Mutating a nanobody against the RNase H domain of a mouse intracisternal A-particle

The target was the RNase H type-1 domain of the Pol-related polyprotein from mouse intracisternal A-particle MIA14: LKNGIVVYTDGSKTGIGAYVANGKVVSKQYNENSPRMVECLVVLEVLKTFLEPLNIVSDSCYVVNAVNLLEGGWSDKPSSRVANIFQQIQLVLLSRSPVYITHVRAHSGLPTSAPWLSGNDLADKATSGGCS

The starting binder was a 119-residue nanobody: QLQLVETGGGLVKPGGSLRLSCVVSGFTSSNAYDAWVRQAPGKELEWVSSIRPDSGSSYYEDSVKGRFTISTDNAKNTLYLQMSSLKPEDTAVYYCARVDLDPPIKLYWGQGTQVTVSS

This is the structural model for those sequences.
Amino acid sequence: LKNGIVVYTDGSKTGIGAYVANGKVVSKQYNENSPRMVECLVVLEVLKTFLEPLNIVSDSCYVVNAVNLLEGGWSDKPSSRVANIFQQIQLVLLSRSPVYITHVRAHSGLPTSAPWLSGNDLADKATSGGCS
Amino acid sequence: QLQLVETGGGLVKPGGSLRLSCVVSGFTSSNAYDAWVRQAPGKELEWVSSIRPDSGSSYYEDSVKGRFTISTDNAKNTLYLQMSSLKPEDTAVYYCARVDLDPPIKLYWGQGTQVTVSS
Repeated sequence: LKNGIVVYTDGSKTGIGAYVANGKVVSKQYNENSPRMVECLVVLEVLKTFLEPLNIVSDSCYVVNAVNLLEGGWSDKPSSRVANIFQQIQLVLLSRSPVYITHVRAHSGLPTSAPWLSGNDLADKATSGGCS
Repeated sequence: QLQLVETGGGLVKPGGSLRLSCVVSGFTSSNAYDAWVRQAPGKELEWVSSIRPDSGSSYYEDSVKGRFTISTDNAKNTLYLQMSSLKPEDTAVYYCARVDLDPPIKLYWGQGTQVTVSS
């Protein structure tokens, strides 16, 4: 989506998730210890916050594949915490402007102690791996 | 208990206009937005437009930009979709929805109103 705003998302195993949009870093502590699930919660926060067209950039194939499947109408069974998070993402995606999500590779050697700041560097044309 | 009721659908010739209304009754949190979603025969649900009631910011699917206008009247608790320059491909059941963003996120639907654009 060429005309949407660009938002970078990330999650950590300590439960801190963050996004970077329009040069601003927003972070929040989540009650999760999986970086994948923390980042999915960040994606939900971004979807709720910005109703304009979005380009979400993530270095997680898991997160990229999940959002793409949810946009296609796929839903998981509601018997797990993961299914609850995905259901909420799907409900928002159905009722808002389009979202594109793009996979990027993390740059070698970048410090991860402040991953949101290094995310700007990661956006500059890291080669997408095949997310399958 | 939240209820949404759409009105204003009908049969119209290409190039014509219709105004859809959605009266919302009941309670949701103040952290919410409204949307119009449509479903053409044999097709999946398609998002049309959304509006944030607090800022008035509105968003449109590309094929309806410049032809459709979403708005609210907060005093009447009513959502509108003004449709102009209607085309046969706009034929669908139009649903209004309110999305309550306080967890757990809930989407409340109306029953839908039929819009048919035909010569």

The site comprised the target's helical residues L44, K48, T49, Q88, L91, V92, L94 and S95 and its loop residues L51, E52 and R96 to P98. All three binder CDR loops touched it, as did framework residues L45, W47 and W109. Numbering runs sequentially along each chain, without an antibody scheme.

Every structure and effect on binding described here was computed, not measured. Each round mutated the incumbent, the best design so far.

1. R52L replaced a CDR2 arginine that hydrogen-bonded to the backbone of target K48 and T49 and lay against L51. Predicted affinity decreased sharply, and the binder could not be placed reliably. Losing those bonds may have contributed, or leucine's shape may have fitted poorly.

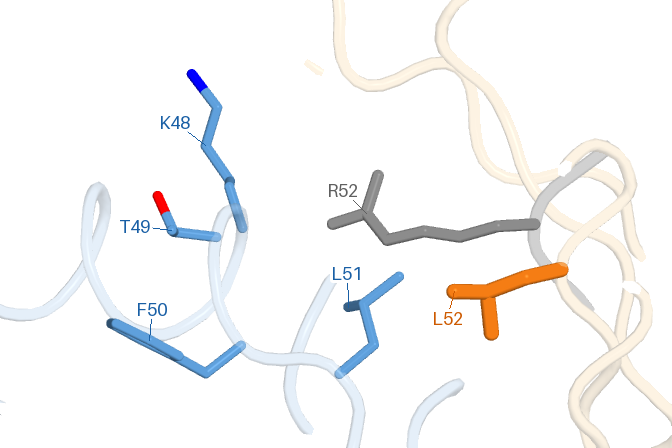
R52L, with the old side chain gray, the new one orange, and target K48, T49, F50 and L51 blue. The close-ups each come from a single predicted structure, whose polar contacts are dashed; the text goes by what most predictions agree on, which may be fewer bonds.

2. S58A altered a CDR2 serine with no stable contact, and I105V shortened a CDR3 residue touching target L44, K48, Q88 and V92. Predicted affinity was essentially unchanged, and neither was kept. A58 made no lasting contact, while V105 touched target Q88, L91 and V92 and bonded to Q88 through its own backbone.

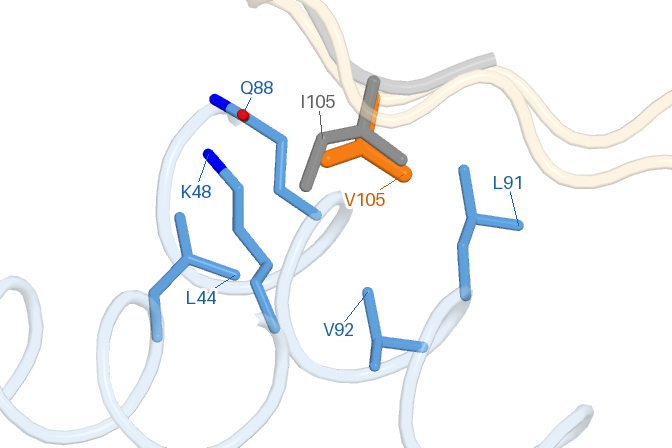
I105V among target L44, K48, Q88, L91 and V92.

3. V99N put an amide in place of a CDR3 valine that grazed target S95. The modelled interface held level, and the incumbent stayed. N99 hydrogen-bonded to S95, but binder R52 lost its bond to target K48, so gains and losses may have cancelled.

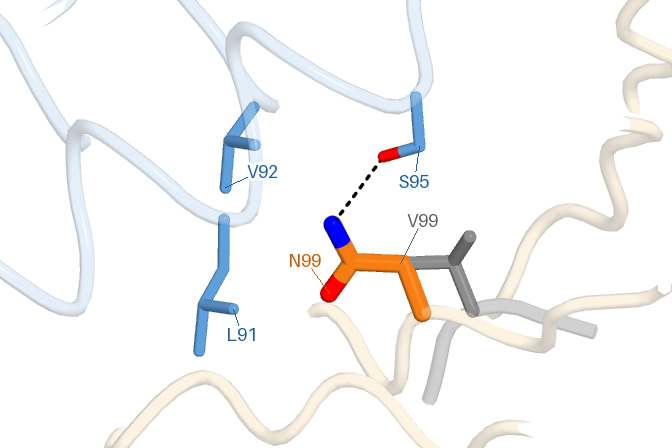
V99N near target L91, V92 and S95.

4. I105V, on its own, trimmed the isoleucine lying against target L44, K48, Q88 and V92. Predicted affinity increased, and the mutation was carried forward. Valine gave up L44, retained the other three and added a backbone hydrogen bond to Q88. The smaller side chain probably sat more comfortably, though the contacts do not explain why pairing it with S58A had shown no gain.

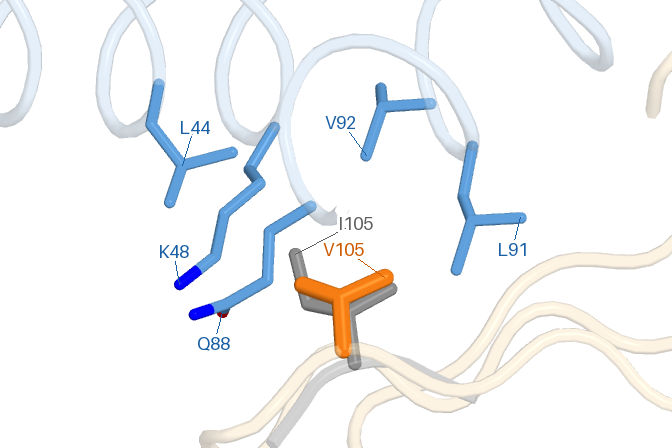
I105V beside target L44, K48, Q88, L91 and V92.

5. Y59V removed a CDR2 ring resting on target L51 and E52, while L107Q replaced a CDR3 leucine touching target L91. The modelled interface deteriorated severely, leaving no dependable binding arrangement. Both mutations reduced nonpolar surface, and either could have been responsible.

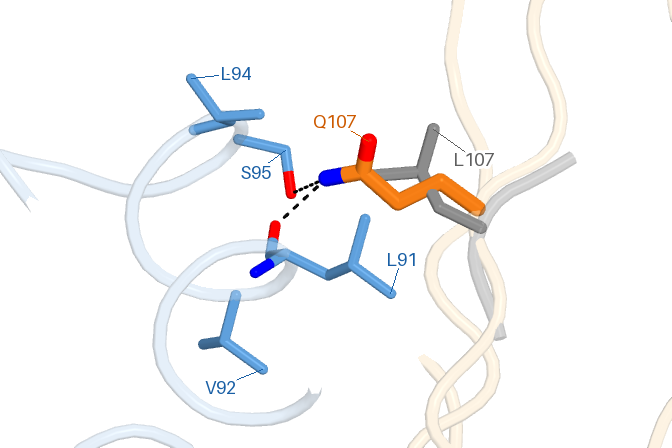
L107Q near target L91, V92, L94 and S95.

6. V105N changed the valine nestled among target K48, Q88 and V92. It was expected to hurt greatly, and no convincing complex emerged. An amide is costly to bury without hydrogen-bond partners, which suggests that this spot needed a nonpolar group.

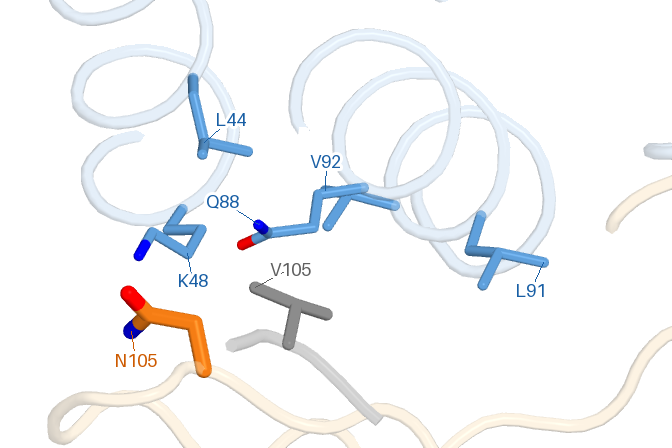
V105N among target L44, K48, Q88, L91 and V92.

7. D100I replaced a CDR3 aspartate lacking stable contacts, and L107P replaced the leucine on target L91. Predicted affinity hardly moved, so the incumbent remained. I100 stayed unengaged, and binder D62 gained a salt bridge to target K2. Proline still touched L91, apparently an adequate nonpolar substitute.

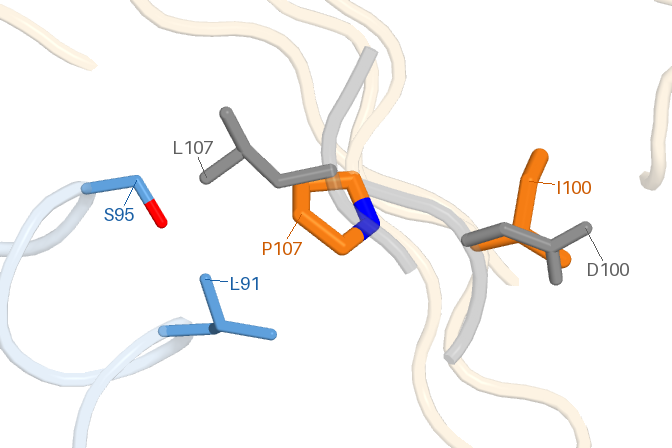
L107P and D100I with target L91 and S95.

8. P53L changed a CDR2 proline with no lasting contact, and L107Q changed the leucine against target L91. Predicted affinity decreased steeply. L53 remained unengaged and Q107 touched target W74 and L91, but binder R52 lost both bonds to the target backbone and binder L45 left target L94. L107Q had now appeared in two heavy losses, suggesting that polarity suited this patch poorly, although it was not tested alone.

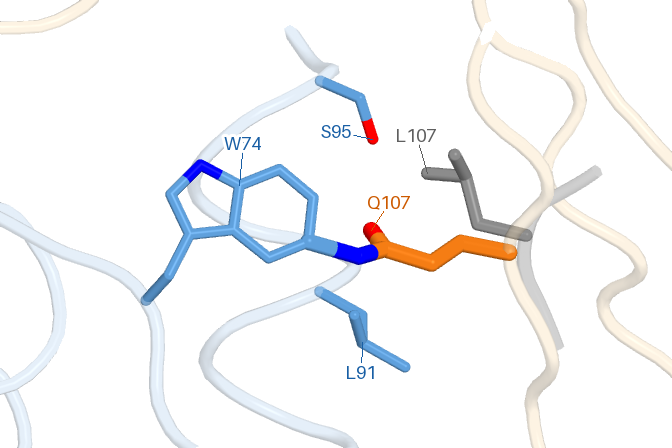
L107Q beside target W74, L91 and S95.

9. D100I again replaced the unengaged aspartate, now with P103E at a CDR3 proline that brushed target Q88. The modelled interface improved, and both mutations joined the incumbent. Neither new residue held a steady contact, but binder P104 settled against Q88. A change in loop shape is plausible, with neither mutation separately creditable.

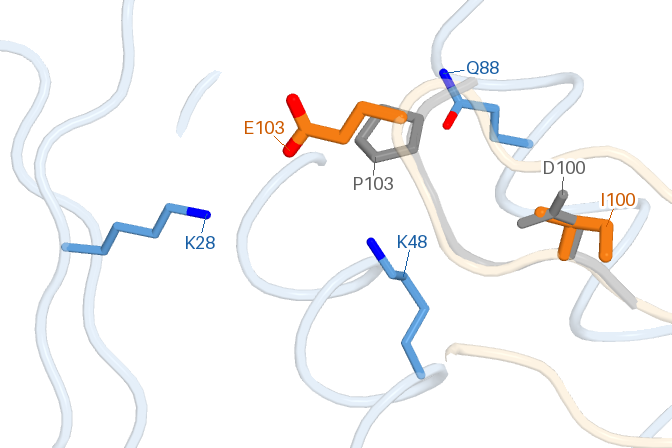
P103E and D100I with target K28, K48 and Q88.

10. V99Y enlarged the valine grazing target S95, and V105L enlarged the one against target K48, Q88 and V92. The pair was expected to hurt badly, and the binder's position became uncertain. Crowding at either site was a likely cause.

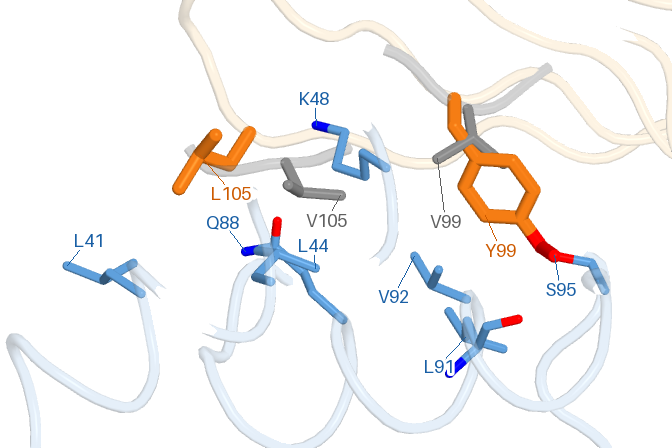
V105L and V99Y with target L44, K48, Q88, V92 and S95.

11. E103L replaced a glutamate that had no stable target contact. Predicted affinity decreased. Leucine only skimmed target L44, K48 and Q88, while binder P104 lost target Q88 and binder L45 lost target L94. This apparently exposed position may have been better served by a charged side chain.

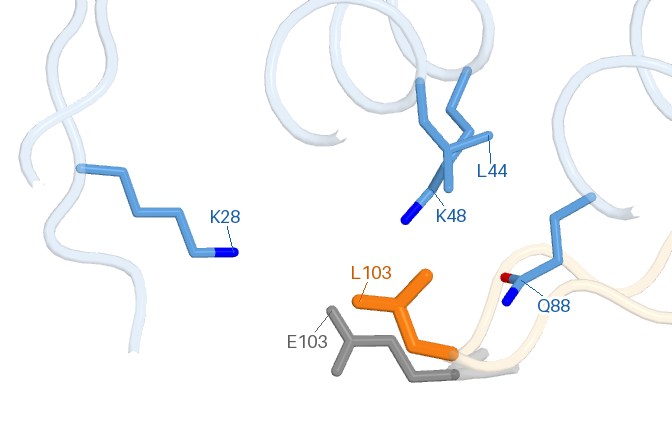
E103L near target K28, L44, K48 and Q88.

12. V105I restored isoleucine where valine touched target K48, Q88 and V92. The modelled interface deteriorated. Isoleucine regained target L44 and binder E103 formed a salt bridge with target K28, but binder P104 left Q88. The backbone bond to Q88 survived, so valine's advantage probably lay in its size more than in that bond.

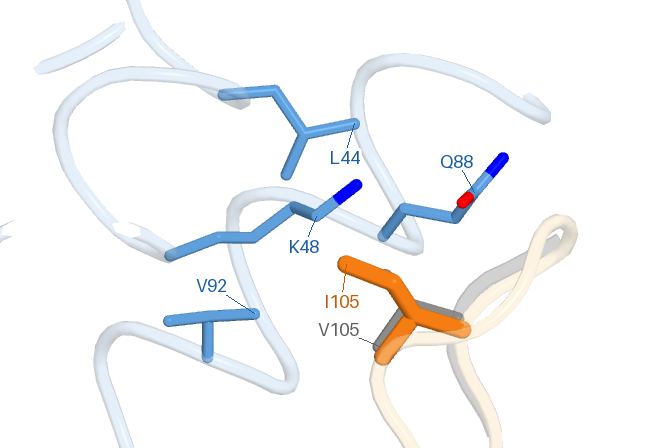
V105I among target L44, K48, Q88 and V92.

13. R52I replaced the arginine that touched target L51 and bonded to the backbone of K48 and T49. Predicted affinity stayed about the same, and arginine was retained. Isoleucine kept only the L51 contact, while binder Y33 gained target R96 and binder Y59 gained target P53 and S97, perhaps in compensation. Arginine's bonds thus seemed dispensable here, and the contrast with leucine may reflect side-chain shape or the intervening mutations.

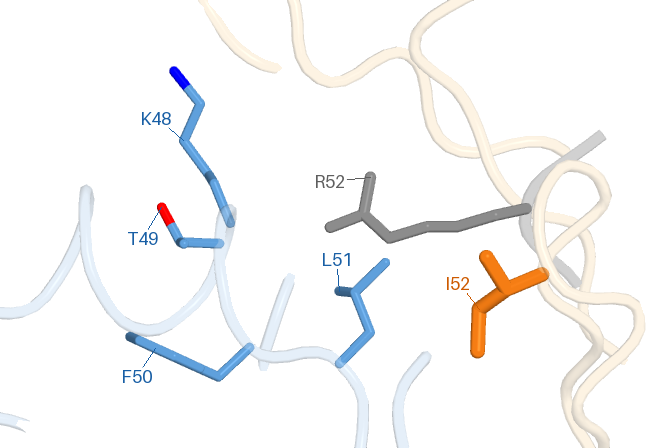
R52I beside target K48, T49, F50 and L51.

14. R52T shortened that same arginine, and V105W put a large ring where valine met target K48, Q88 and V92. A large decrease in predicted affinity followed, with no trustworthy placement of the binder. Tryptophan probably overfilled its spot, although threonine may also have contributed.

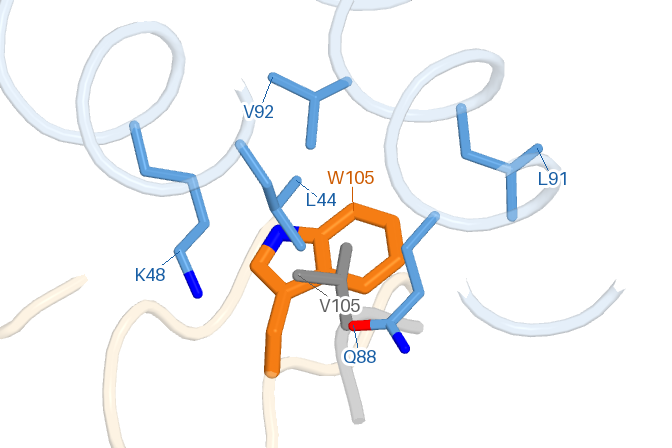
V105W among target L44, K48, Q88, L91 and V92.

15. S50H replaced a CDR2 serine bonded to the backbone of target S95, and R52D reversed the charge beside target K48, T49 and L51. Together they were expected to hurt. Histidine bonded to the backbone of target L51 and touched R96 and S97. Aspartate kept the L51 contact but sat near target E52, where repulsion may have outweighed any gain.

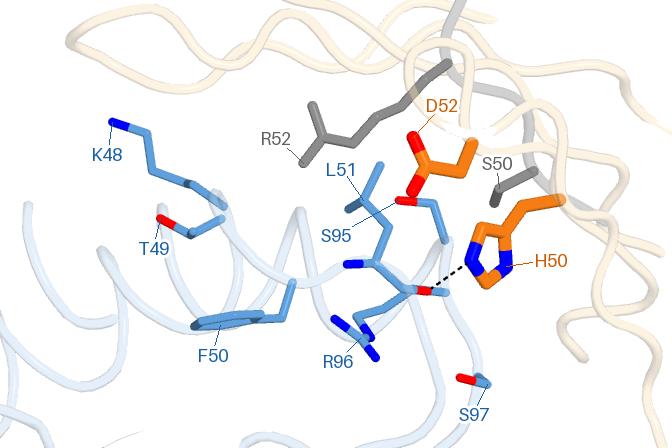
S50H and R52D with target K48, T49, L51, S95, R96 and S97.

16. P53L, at the unengaged CDR2 proline, was combined with L107P, at the leucine on target L91. The modelled interface improved slightly, and both were kept. L53 made no stable contact and P107 preserved the one with L91. Binder V99 and the E103 backbone engaged target K48 and binder V105 reached L91, while binder Y33 and R52 each lost a bond to the target backbone. CDR3 may have settled a little better, through either mutation or both.

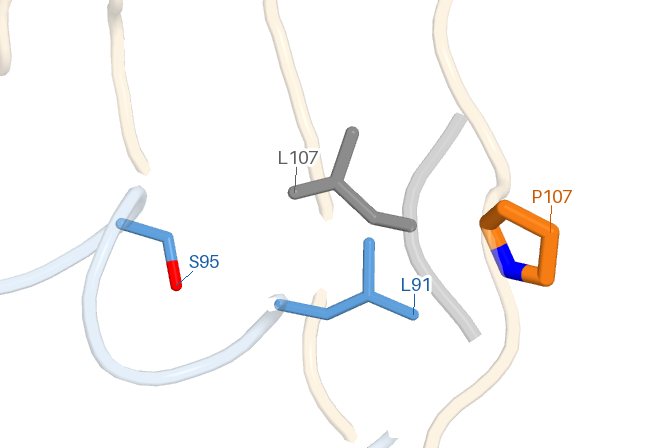
L107P beside target L91 and S95.

17. Y59I exchanged the tyrosine lying across target L51 and E52 for a branched aliphatic residue. Predicted affinity decreased greatly. Isoleucine touched only E52, and in CDR3 the backbone bonds to target K48 and Q88 disappeared. The broad ring probably helped set the whole binder's orientation.

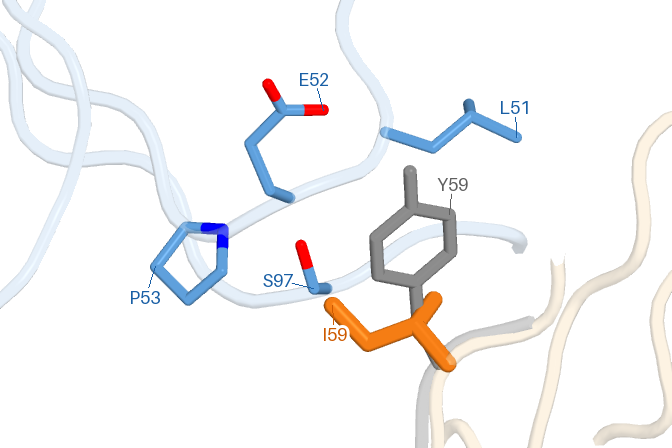
Y59I near target L51, E52, P53 and S97.

18. A35N enlarged a CDR1 alanine resting on target S95, and K106M replaced a CDR3 lysine that scarcely reached target L91. The modelled interface deteriorated markedly. Methionine touched target Q87, Q88 and L91, and N35 still met S95, but binder Y33 traded its packing and side-chain bond with S95 for a bond to its backbone. Asparagine may have crowded that spot, though the two effects were not separated.

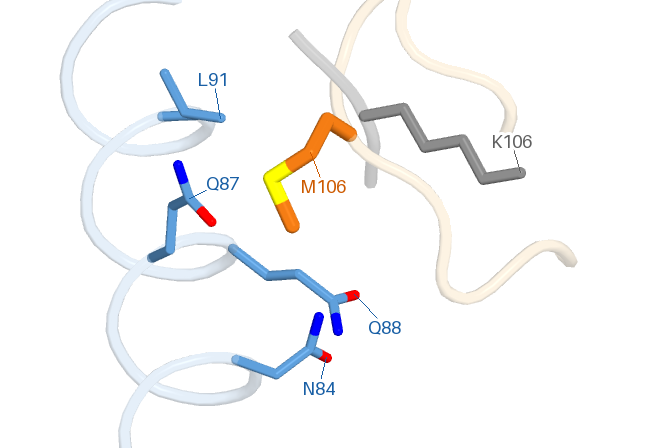
K106M beside target N84, Q87, Q88 and L91.

The best design came from round 16 and carried P53L, D100I, P103E, I105V and L107P. Its interface was modelled with confidence, and its predicted affinity was far above that of the start.

Its sequence was: QLQLVETGGGLVKPGGSLRLSCVVSGFTSSNAYDAWVRQAPGKELEWVSSIRLDSGSSYYEDSVKGRFTISTDNAKNTLYLQMSSLKPEDTAVYYCARVILDEPVKPYWGQGTQVTVSS

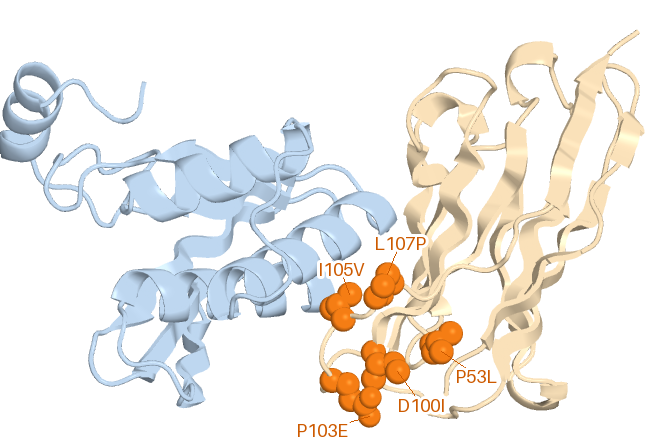
The final complex, with the target pale blue, the binder pale orange and side chains differing from the start as orange spheres.

Against this target, the predictions favored a binder covering two neighboring patches. On one, binder Y33, A35, W47 and S50 surrounded target S95 and the following loop, while binder R52 and Y59 lay against target L51. Binder position 59 did best with its aromatic ring, 52 accepted arginine or isoleucine, and 35 and 50 probably needed to stay small. On the other, CDR3 residues V99, L101 and E103 held target K48, and binder V105 and P107 covered the helix bearing target Q88, L91 and V92. Here the predictions preferred compact, nonpolar valine at 105, leucine or proline at 107, and glutamate over leucine at 103.

They disfavored a polar or larger residue at binder position 105, leucine at 52 and loss of the ring at 59. On the weaker evidence of paired mutations, they also argued against glutamine at 107, a bulky ring at 99 and a negative charge near target E52.